User: The target is an Imm30 family immunity protein from Clostridium sp. DJ247, or possibly one domain of it: MSFKKEIFELREITAEEFGDAEAFIEIYEYLWDNADNSIIADLCSVFNDNMSFDSLIGNFNEMILDIASRCGLESGMIEITKGTPRMLPQGKEWAIRMHKLILNSEPYNNFYINAIKKVDETTRRVIVDILNQIKKQQPNEYSNKVDKILEQVC

The starting design is a 94-residue minibinder: SKEELVEKVDEILQEALKAGKVDPEEVLEEIEEVVEDYDDEEAVEGLKEVQKSIMEELEELASGELLRLYVQINLLVSAVIQSLKKDIKERREQ

In silico complex, binder last:
């Protein structure tokens, strides 16, 4: 099933200075209930640190992770990892947050490691750079988690 | 005061969490009633403070149902902020 129209509409609404928040919420709830892993890469491209709906855009992280958990973490983590370069550079803060949320949940770890191993070298370097940024920003909370991931994928 | 607004909106949030569901029309109306008593700029700042707290909670949450409830409330707070920002801009342009 394709959700390209819905994702396009979300992007249009968030690009407007005073986009229709009610329309945004309706489409967002529809995607959360009905979408699958095939839309994850496209959703990653919606992230922007400077859009008028900053906190609403960040909540795509939660929707993406719930879709992945519901529809299959193996393919879901691959799609998140593949989609992460599409968040950059304009959505770097939200890319960092996405990967922190993954690190915060132990059941994701093995699927995440496997996904990083399966993506191409350019994508893997992007993920490694994000993980090193997380470690640099919050070393007490994330150093052990990041080091364990990097040990297995580098 | 901004602090008073934050407390009132937090009470709405806590009631929705206790009920285990978010009724969007009801919650939106409740937030709108609270913000009516405040200057628009003050209300925007207070609601942003509520959103910051919600986003911090979301970083700590593992539960799918509780997480979805926080997201739903955050979406409604964003809708009110958007409306207030529009009102502020229209006044400044008159």
């Amino acid at each position: 099933m394709s959700f390209k129209k819905e994702i396009f509409e979300l992007r249009e609404i968030t690009a407007e200075e005073f986009g229709d928040a009610e329309a945004f919420i309706e489409i967002y709830e529809y995607l959360w209930d009905n979408a699958d892993n095939s839309i994850i890469a496209d959703l990653c491209s919606v992230f922007n640190d400077n859009m008028s709906f900053d906190s609403l855009i960040g909540n795509f992280n939660e929707m993406i992770l719930d879709i992945a958990s519901r529809c299959g973490l193996e393919s879901g983590m691959i799609e998140i990892t593949k989609g992460t370069p599409r968040m950059l550079p304009q959505g770097k803060e939200w890319a960092i947050r996405m990967h922190k949320l993954i690190l915060n949940s132990e059941p994701y770890n093995n699927f995440y490691i496997n996904a990083i191993k399966k993506v191409d070298e350019t994508t893997r370097r992007v993920i490694v750079d994000i993980l090193n940024q997380i470690k640099k920003q919050q070393p007490n909370e994330y150093s052990n988690k990041v080091d364990k991931i990097l040990e297995q994928v580098c | 005061s901004k602090e008073e607004l934050v407390e009132k909106v937090d009470e709405i949030l806590q009631e929705a969490l206790k009920a285990g569901k978010v009724d969007p029309e009801e919650v939106l109306e409740e937030i709108e009633e609270v913000v009516e008593d405040y200057d628009d700029e003050e209300a925007v700042e207070g609601l942003k403070e509520v959103q910051k707290s919600i986003m911090e909670e979301l970083e700590e949450l593992a539960s799918g149902e509780l997480l979805r409830l926080y997201v739903q409330i955050n979406l409604l707070v964003s809708a009110v902020i958007q409306s207030l920002k529009k009102d502020i801009k229209e006044r400044r342009e008159q």

How does it sit?

Advisor: Its third and fourth helices lie against the target. The binder's Leu67, Val71 and Leu75 cover a patch including the target's Ile25, Tyr28, Trp32 and Leu56, while the far end of the fourth helix reaches the target's Phe18. All structures and outcomes here come from a computational model, so they are plausible but untested.

User: Taking that as the reference, what do L58E and E59D do?

Advisor: On the third helix, Leu58 rests against the target's Glu62, while Glu59 touches its Leu101 and makes a backbone hydrogen bond with its Asn104. Predicted binding is much weaker. Asp59 gains a salt bridge to the target's Arg97, but both new acids sit near its Glu62, and repulsion probably outweighs the gain.

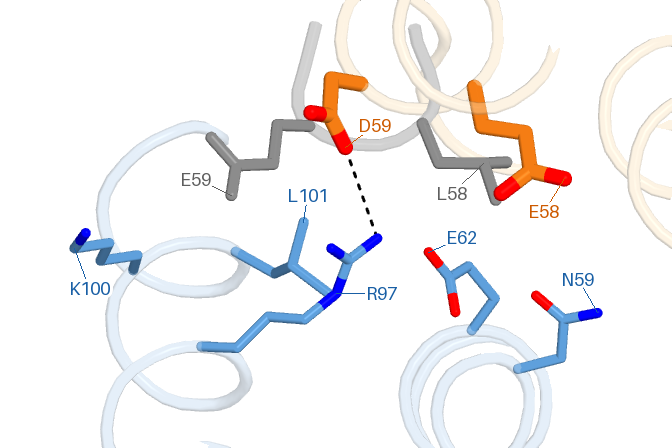
E59D and L58E near the target's Glu62 and Arg97, with old side chains gray, new ones orange and target residues blue. The close-ups each come from a single predicted structure, whose polar contacts are dashed; only those that persist from model to model count as bonds in the text.

User: What about E59P, Q72E and K89M?

Advisor: Besides Glu59, this changes Gln72, which grazes the target's Glu29, and Lys89, which pairs with its Glu17 and touches its Phe18. The variant comes out far behind in the prediction. Pro59 has no steady contact, Glu72 puts acid beside acid, and Met89 keeps only Phe18. Proline may distort the third helix, since the binder's Met55 and Leu58 also lose contacts.

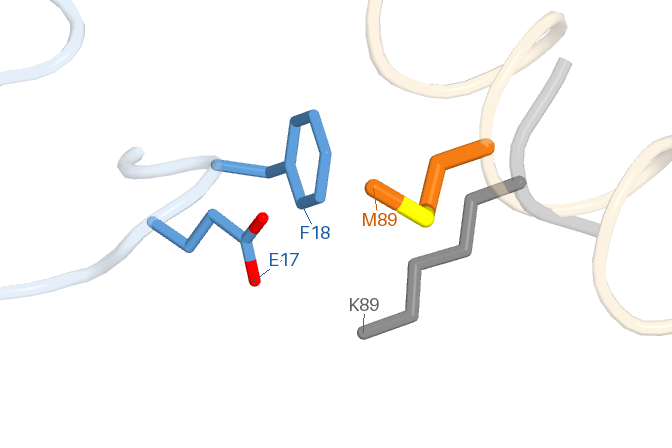
K89M beside the target's Glu17 and Phe18.

User: And K86Y with K89N?

Advisor: Both lysines lie on the target's Phe18, with Lys89 also bridging to its Glu17. The pair is predicted to be harmless, and the reference stays. Both new residues still touch Phe18, so the lost salt bridge seems dispensable.

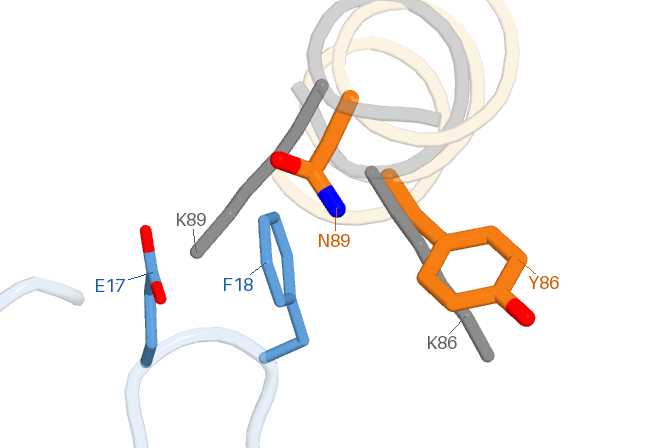
K89N and K86Y by the target's Glu17 and Phe18.

User: How do L58M, N74Q and L75I fare?

Advisor: Leu58 meets the target's Glu62, Asn74 hydrogen-bonds to its Asn59, and Leu75 nestles against its Ile25, Tyr28 and Leu56. These replacements are expected to hurt badly. Met58 and Gln74 only skim the target, the Asn59 bond disappears, and Ile75 trades Leu56 for the target's Gly58. Similar chemistry apparently cannot make up for altered length or branching, though no single replacement can be blamed.

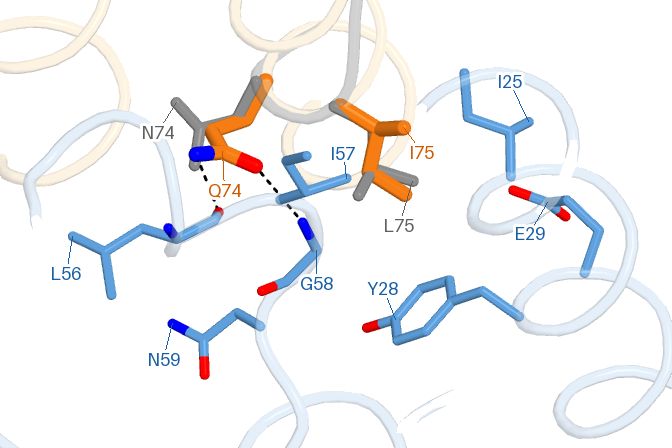
L75I and N74Q among the target's Ile25, Tyr28, Leu56 and Asn59.

User: What happens with M55E, V71G and K86N?

Advisor: Met55 lies against the target's Gly58, Trp94 and Arg97, Val71 against its Tyr28, Trp32, Asn59 and Glu62, and Lys86 against its Phe18. Predicted binding is far weaker, and no reliable arrangement of the complex emerges. Charging one nonpolar contact and stripping away another plausibly removes the main anchors.

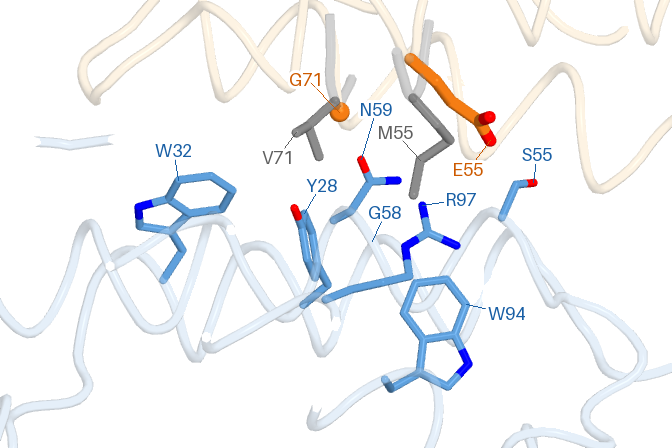
V71G and M55E with the target's Tyr28, Trp32, Trp94 and Arg97.

User: And L67R with K85M?

Advisor: Leu67 touches the target's Trp32 and Glu62, while Lys85 brushes its Phe18. The variant comes out level in the prediction and is not kept. Arg67 only grazes Glu62, and Met85 remains marginal. The leucine's contact with Trp32 appears to matter little.

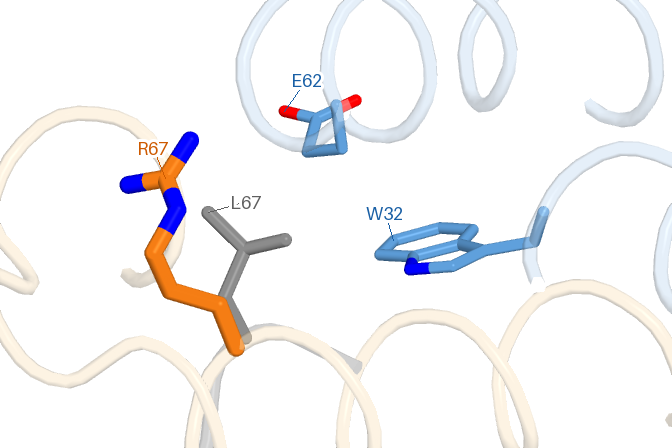
L67R near the target's Trp32 and Glu62.

User: What about E60Y and L67E?

Advisor: Glu60, on the third helix, has no lasting target contact, and Leu67 sits on the target's Trp32 and Glu62. This pair is predicted to strengthen binding and becomes the reference. Tyr60 reaches the target's Asn104 and hydrogen-bonds to its Glu141, while the binder's Ser63 gains a bond to the target's Tyr108. Glu67 still touches Glu62 but lies near the target's like-charged Asp66, and the binder's Ser78 loses its bond to the target's Ser55. The added contacts may explain the gain, but neither replacement is tested alone.

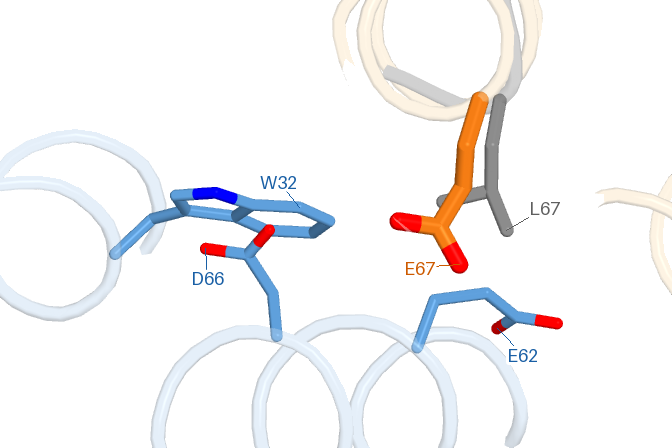
L67E with the target's Trp32, Glu62 and Asp66.

User: From there, what do Q51S, Y60W and L75R do?

Advisor: Gln51 hydrogen-bonds to the target's Ser55, Tyr60 meets its Asn104 and Glu141, and Leu75 covers its Ile25, Tyr28, Glu29 and Leu56. The variant falls far behind in the prediction. Ser51 keeps its bond, Trp60 loses Glu141, and Arg75 adds a salt bridge to Glu29. That bridge probably cannot repay the cost of placing a charge among nonpolar side chains.

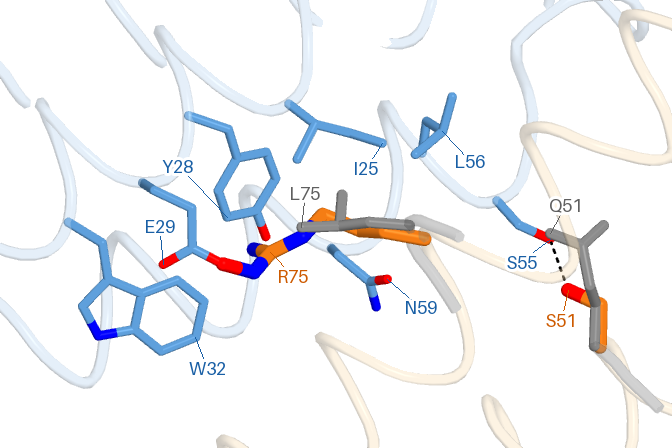
L75R and Q51S with the target's Ile25, Tyr28, Glu29 and Ser55.

User: How about E32R and E59L?

Advisor: Glu32, on the second helix, makes no steady target contact, and Glu59 meets the target's Leu101 and Asn104. Predicted binding is about the same, so neither is adopted. Arg32 pairs with the target's Glu22, while Leu59 keeps the old contacts and adds its Arg97. The bond to Asn104 involves backbone, which may explain why the side chain can change.

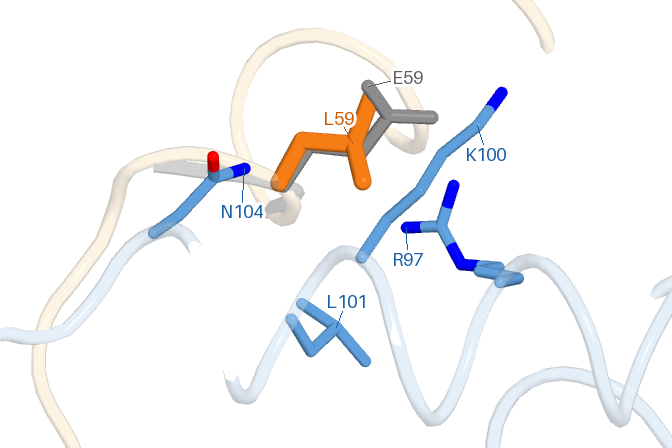
E59L beside the target's Arg97, Leu101 and Asn104.

User: And K48R with A79P?

Advisor: Lys48 only brushes the target's Asp54, and Ala79 its Ile25 and Ala21. The pair is predicted to be very harmful, and the binder finds no dependable placement. Proline is the likelier cause, because it breaks backbone hydrogen bonding in the middle of the fourth helix, which carries much of the interface.

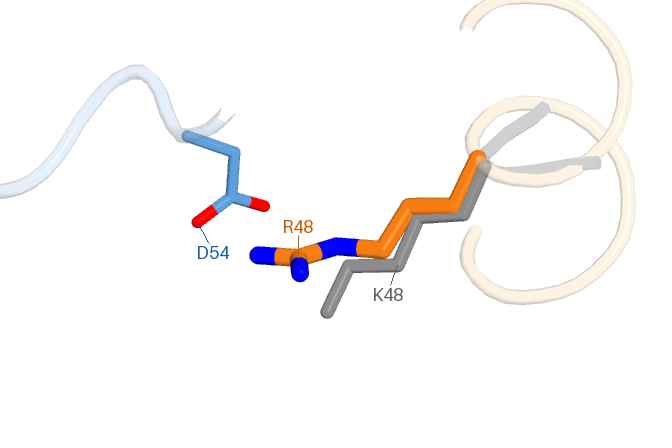
K48R near the target's Asp54, with the variant laid onto the earlier design's pose.

User: What do Y60T, L75A and S78Q do?

Advisor: Tyr60 reaches the target's Asn104 and Glu141, Leu75 fills the patch around its Ile25 and Tyr28, and Ser78 touches its Leu56. Together they are predicted to weaken binding greatly. Thr60 makes no steady contact, Ala75 retains only Ile25, and Gln78 stays on Leu56. The lost nonpolar packing at position 75 is a likely contributor.

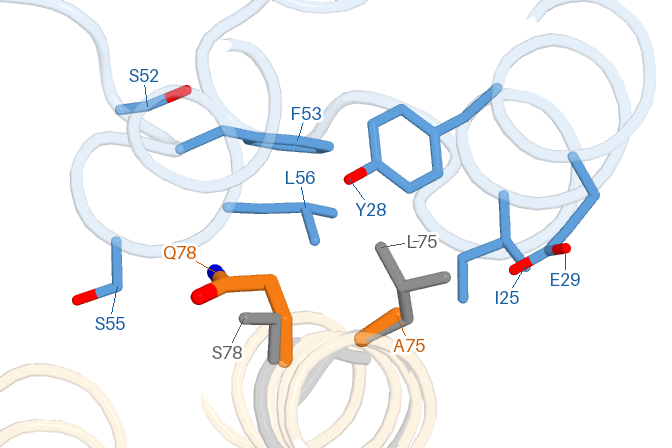
L75A and S78Q with the target's Ile25, Tyr28 and Leu56.

User: What about K48E, E59Y and K89R?

Advisor: Lys48 skims the target's Asp54, Glu59 meets its Leu101 and Asn104, and Lys89 its Glu17 and Phe18. These are expected neither to help nor to hurt, and the reference stands. Glu48 has no steady contact, Arg89 preserves the salt bridge, and Tyr59 spreads over the target's Arg97, Lys100 and Leu101. The binder's Tyr60 loses its contacts, so either the new packing compensates or they matter little.

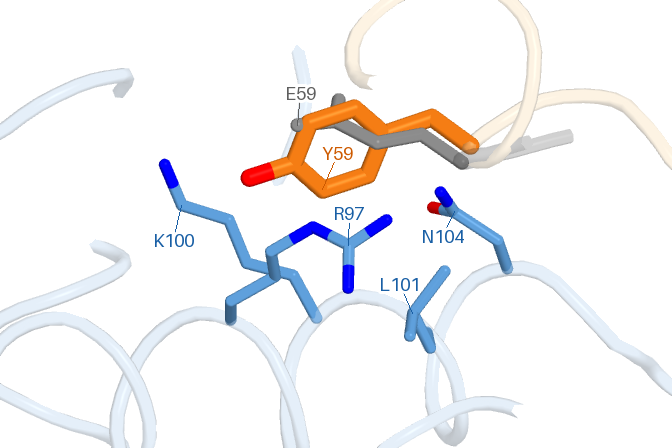
E59Y against the target's Arg97, Lys100 and Leu101.

User: And P24M, E56D and S78G?

Advisor: Pro24, on the second helix, and Glu56, on the third, have no steady target contacts, while Ser78 rests on the target's Leu56. The variant comes out ahead in the prediction, and all three replacements enter the reference. Met24 grazes the target's Ile25, Asp56 still has no steady partner, and Gly78 lightly touches its Ser55 and Leu56. The binder's Gln51 and Gln72 now lie against the target's Ser55 and Glu29, respectively. Glycine may let the helix settle closer, but the contacts do not clearly explain the gain.

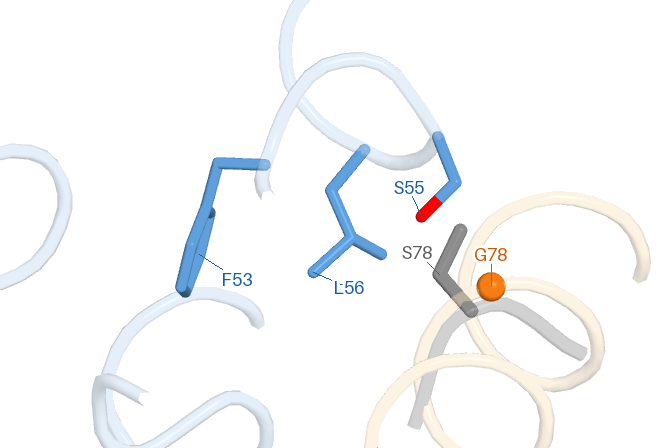
S78G beside the target's Phe53, Ser55 and Leu56.

User: How do E59L and Q82I fare on that reference?

Advisor: Glu59 still meets the target's Leu101 and Asn104. Gln82 touches its Phe18 and Phe53 and hydrogen-bonds to its Gly19 backbone. Predicted binding hardly changes, and neither is kept. Leu59 again adds the target's Arg97, while Ile82 keeps both phenylalanines and adds its Leu56, perhaps offsetting the lost hydrogen bond.

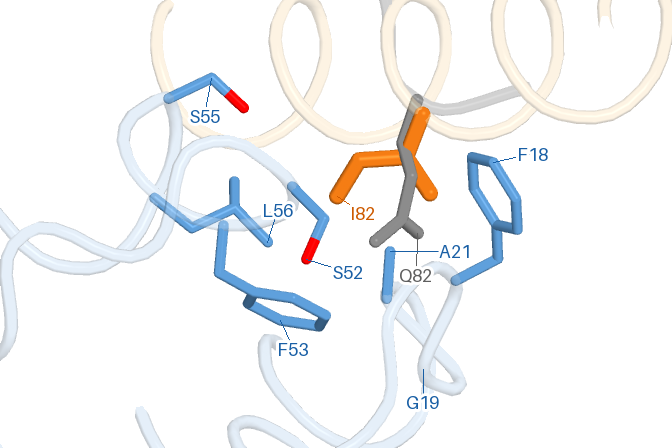
Q82I among the target's Phe18, Gly19, Phe53 and Leu56.

User: What about S1G, K52E and E59L?

Advisor: Ser1, at the chain's start, and Lys52, on the third helix, lack steady target contacts, while Glu59 meets the target's Leu101 and Asn104. The set is predicted to be neutral, leaving the reference in place. Gly1 and Glu52 gain no partners, and Leu59 behaves as before. The binder's Gln82 loses the target's Phe18 and Gly19, suggesting some slack there.

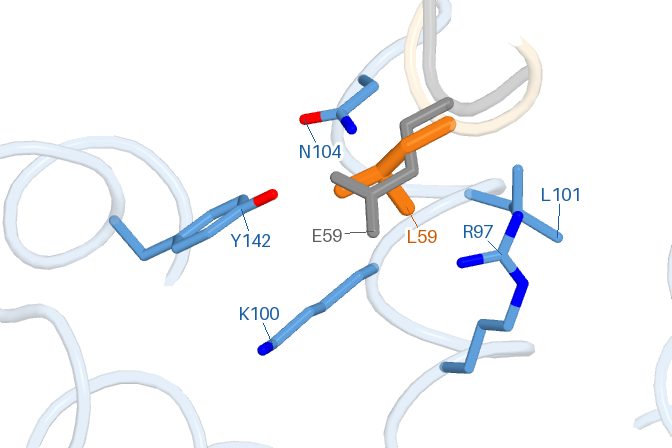
E59L with the target's Arg97, Lys100, Leu101 and Asn104.

User: And V71W with N74A?

Advisor: Val71 fits among the target's Tyr28, Trp32, Asn59 and Glu62, and Asn74 bonds to that same Asn59. Predicted binding is much weaker. Trp71 loses both aromatic partners, Ala74 has no steady contact, and the binder's Met55 comes off the target's Arg97. Tryptophan is probably too bulky here, though the missing hydrogen bond may also count.

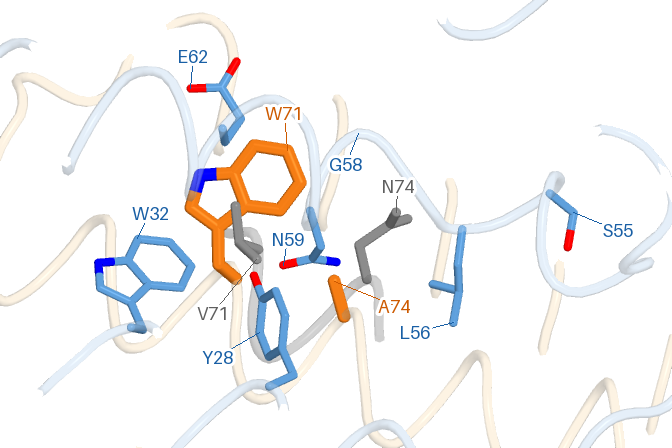
V71W and N74A with the target's Tyr28, Trp32, Asn59 and Glu62.

User: What do Q82I and D87A do?

Advisor: Gln82 meets the target's Phe18, Gly19 and Phe53, while Asp87, further along the fourth helix, has no steady partner. The variant is predicted to bind about as well as the reference and is not adopted. Ile82 again exchanges a hydrogen bond for contact with the target's Leu56, apparently an even trade, and Ala87 gains no contact.

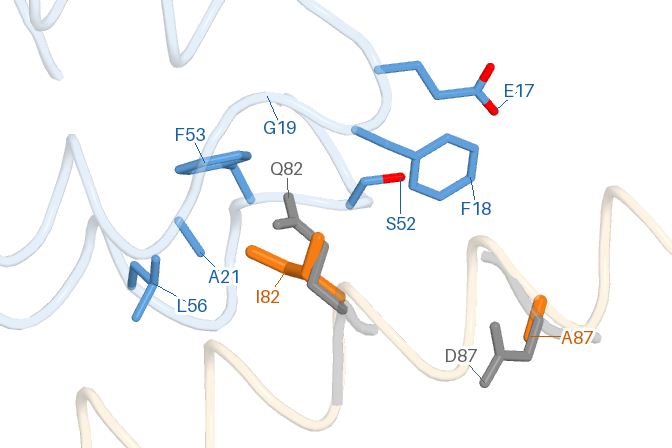
Q82I and D87A with the target's Phe18, Gly19, Phe53 and Leu56.

User: Which design is best overall?

Advisor: The one carrying P24M, E56D, E60Y, L67E and S78G comes out ahead of the start in the prediction, with a confidently modelled interface: SKEELVEKVDEILQEALKAGKVDMEEVLEEIEEVVEDYDDEEAVEGLKEVQKSIMDELEYLASGELERLYVQINLLVGAVIQSLKKDIKERREQ

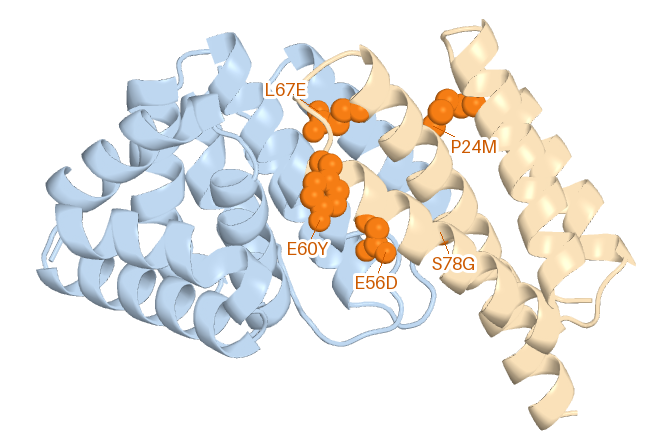
The final complex, with the target pale blue, the binder pale orange and side chains that differ from the start as orange spheres.

User: What does this target want from a binder?

Advisor: The predictions favor a closely fitted, mostly nonpolar center. On the binder, that means compact Val71 against the target's Tyr28 and Trp32, Leu75 against its Ile25 and Leu56, Met55 against its Trp94 and Arg97, and Leu58 beside its Glu62. The binder's Asn74 supplies a hydrogen bond to the target's Asn59. These positions change only in combination with others, so their individual importance is inferred. The binder's Arg68, never varied, pairs with the target's Glu29 and Asp33.

The predictions allow more freedom at binder positions 67, 82, 86 and 89, and position 59 accepts leucine or tyrosine. Tyr60 and Gly78 belong to the favored combinations, although Tyr60 is not among the final design's steady contacts.

They disfavor proline within the two binding helices, acids at both 58 and 59 beside the target's Glu62, and changes of size or charge at the center, even when a new salt bridge forms.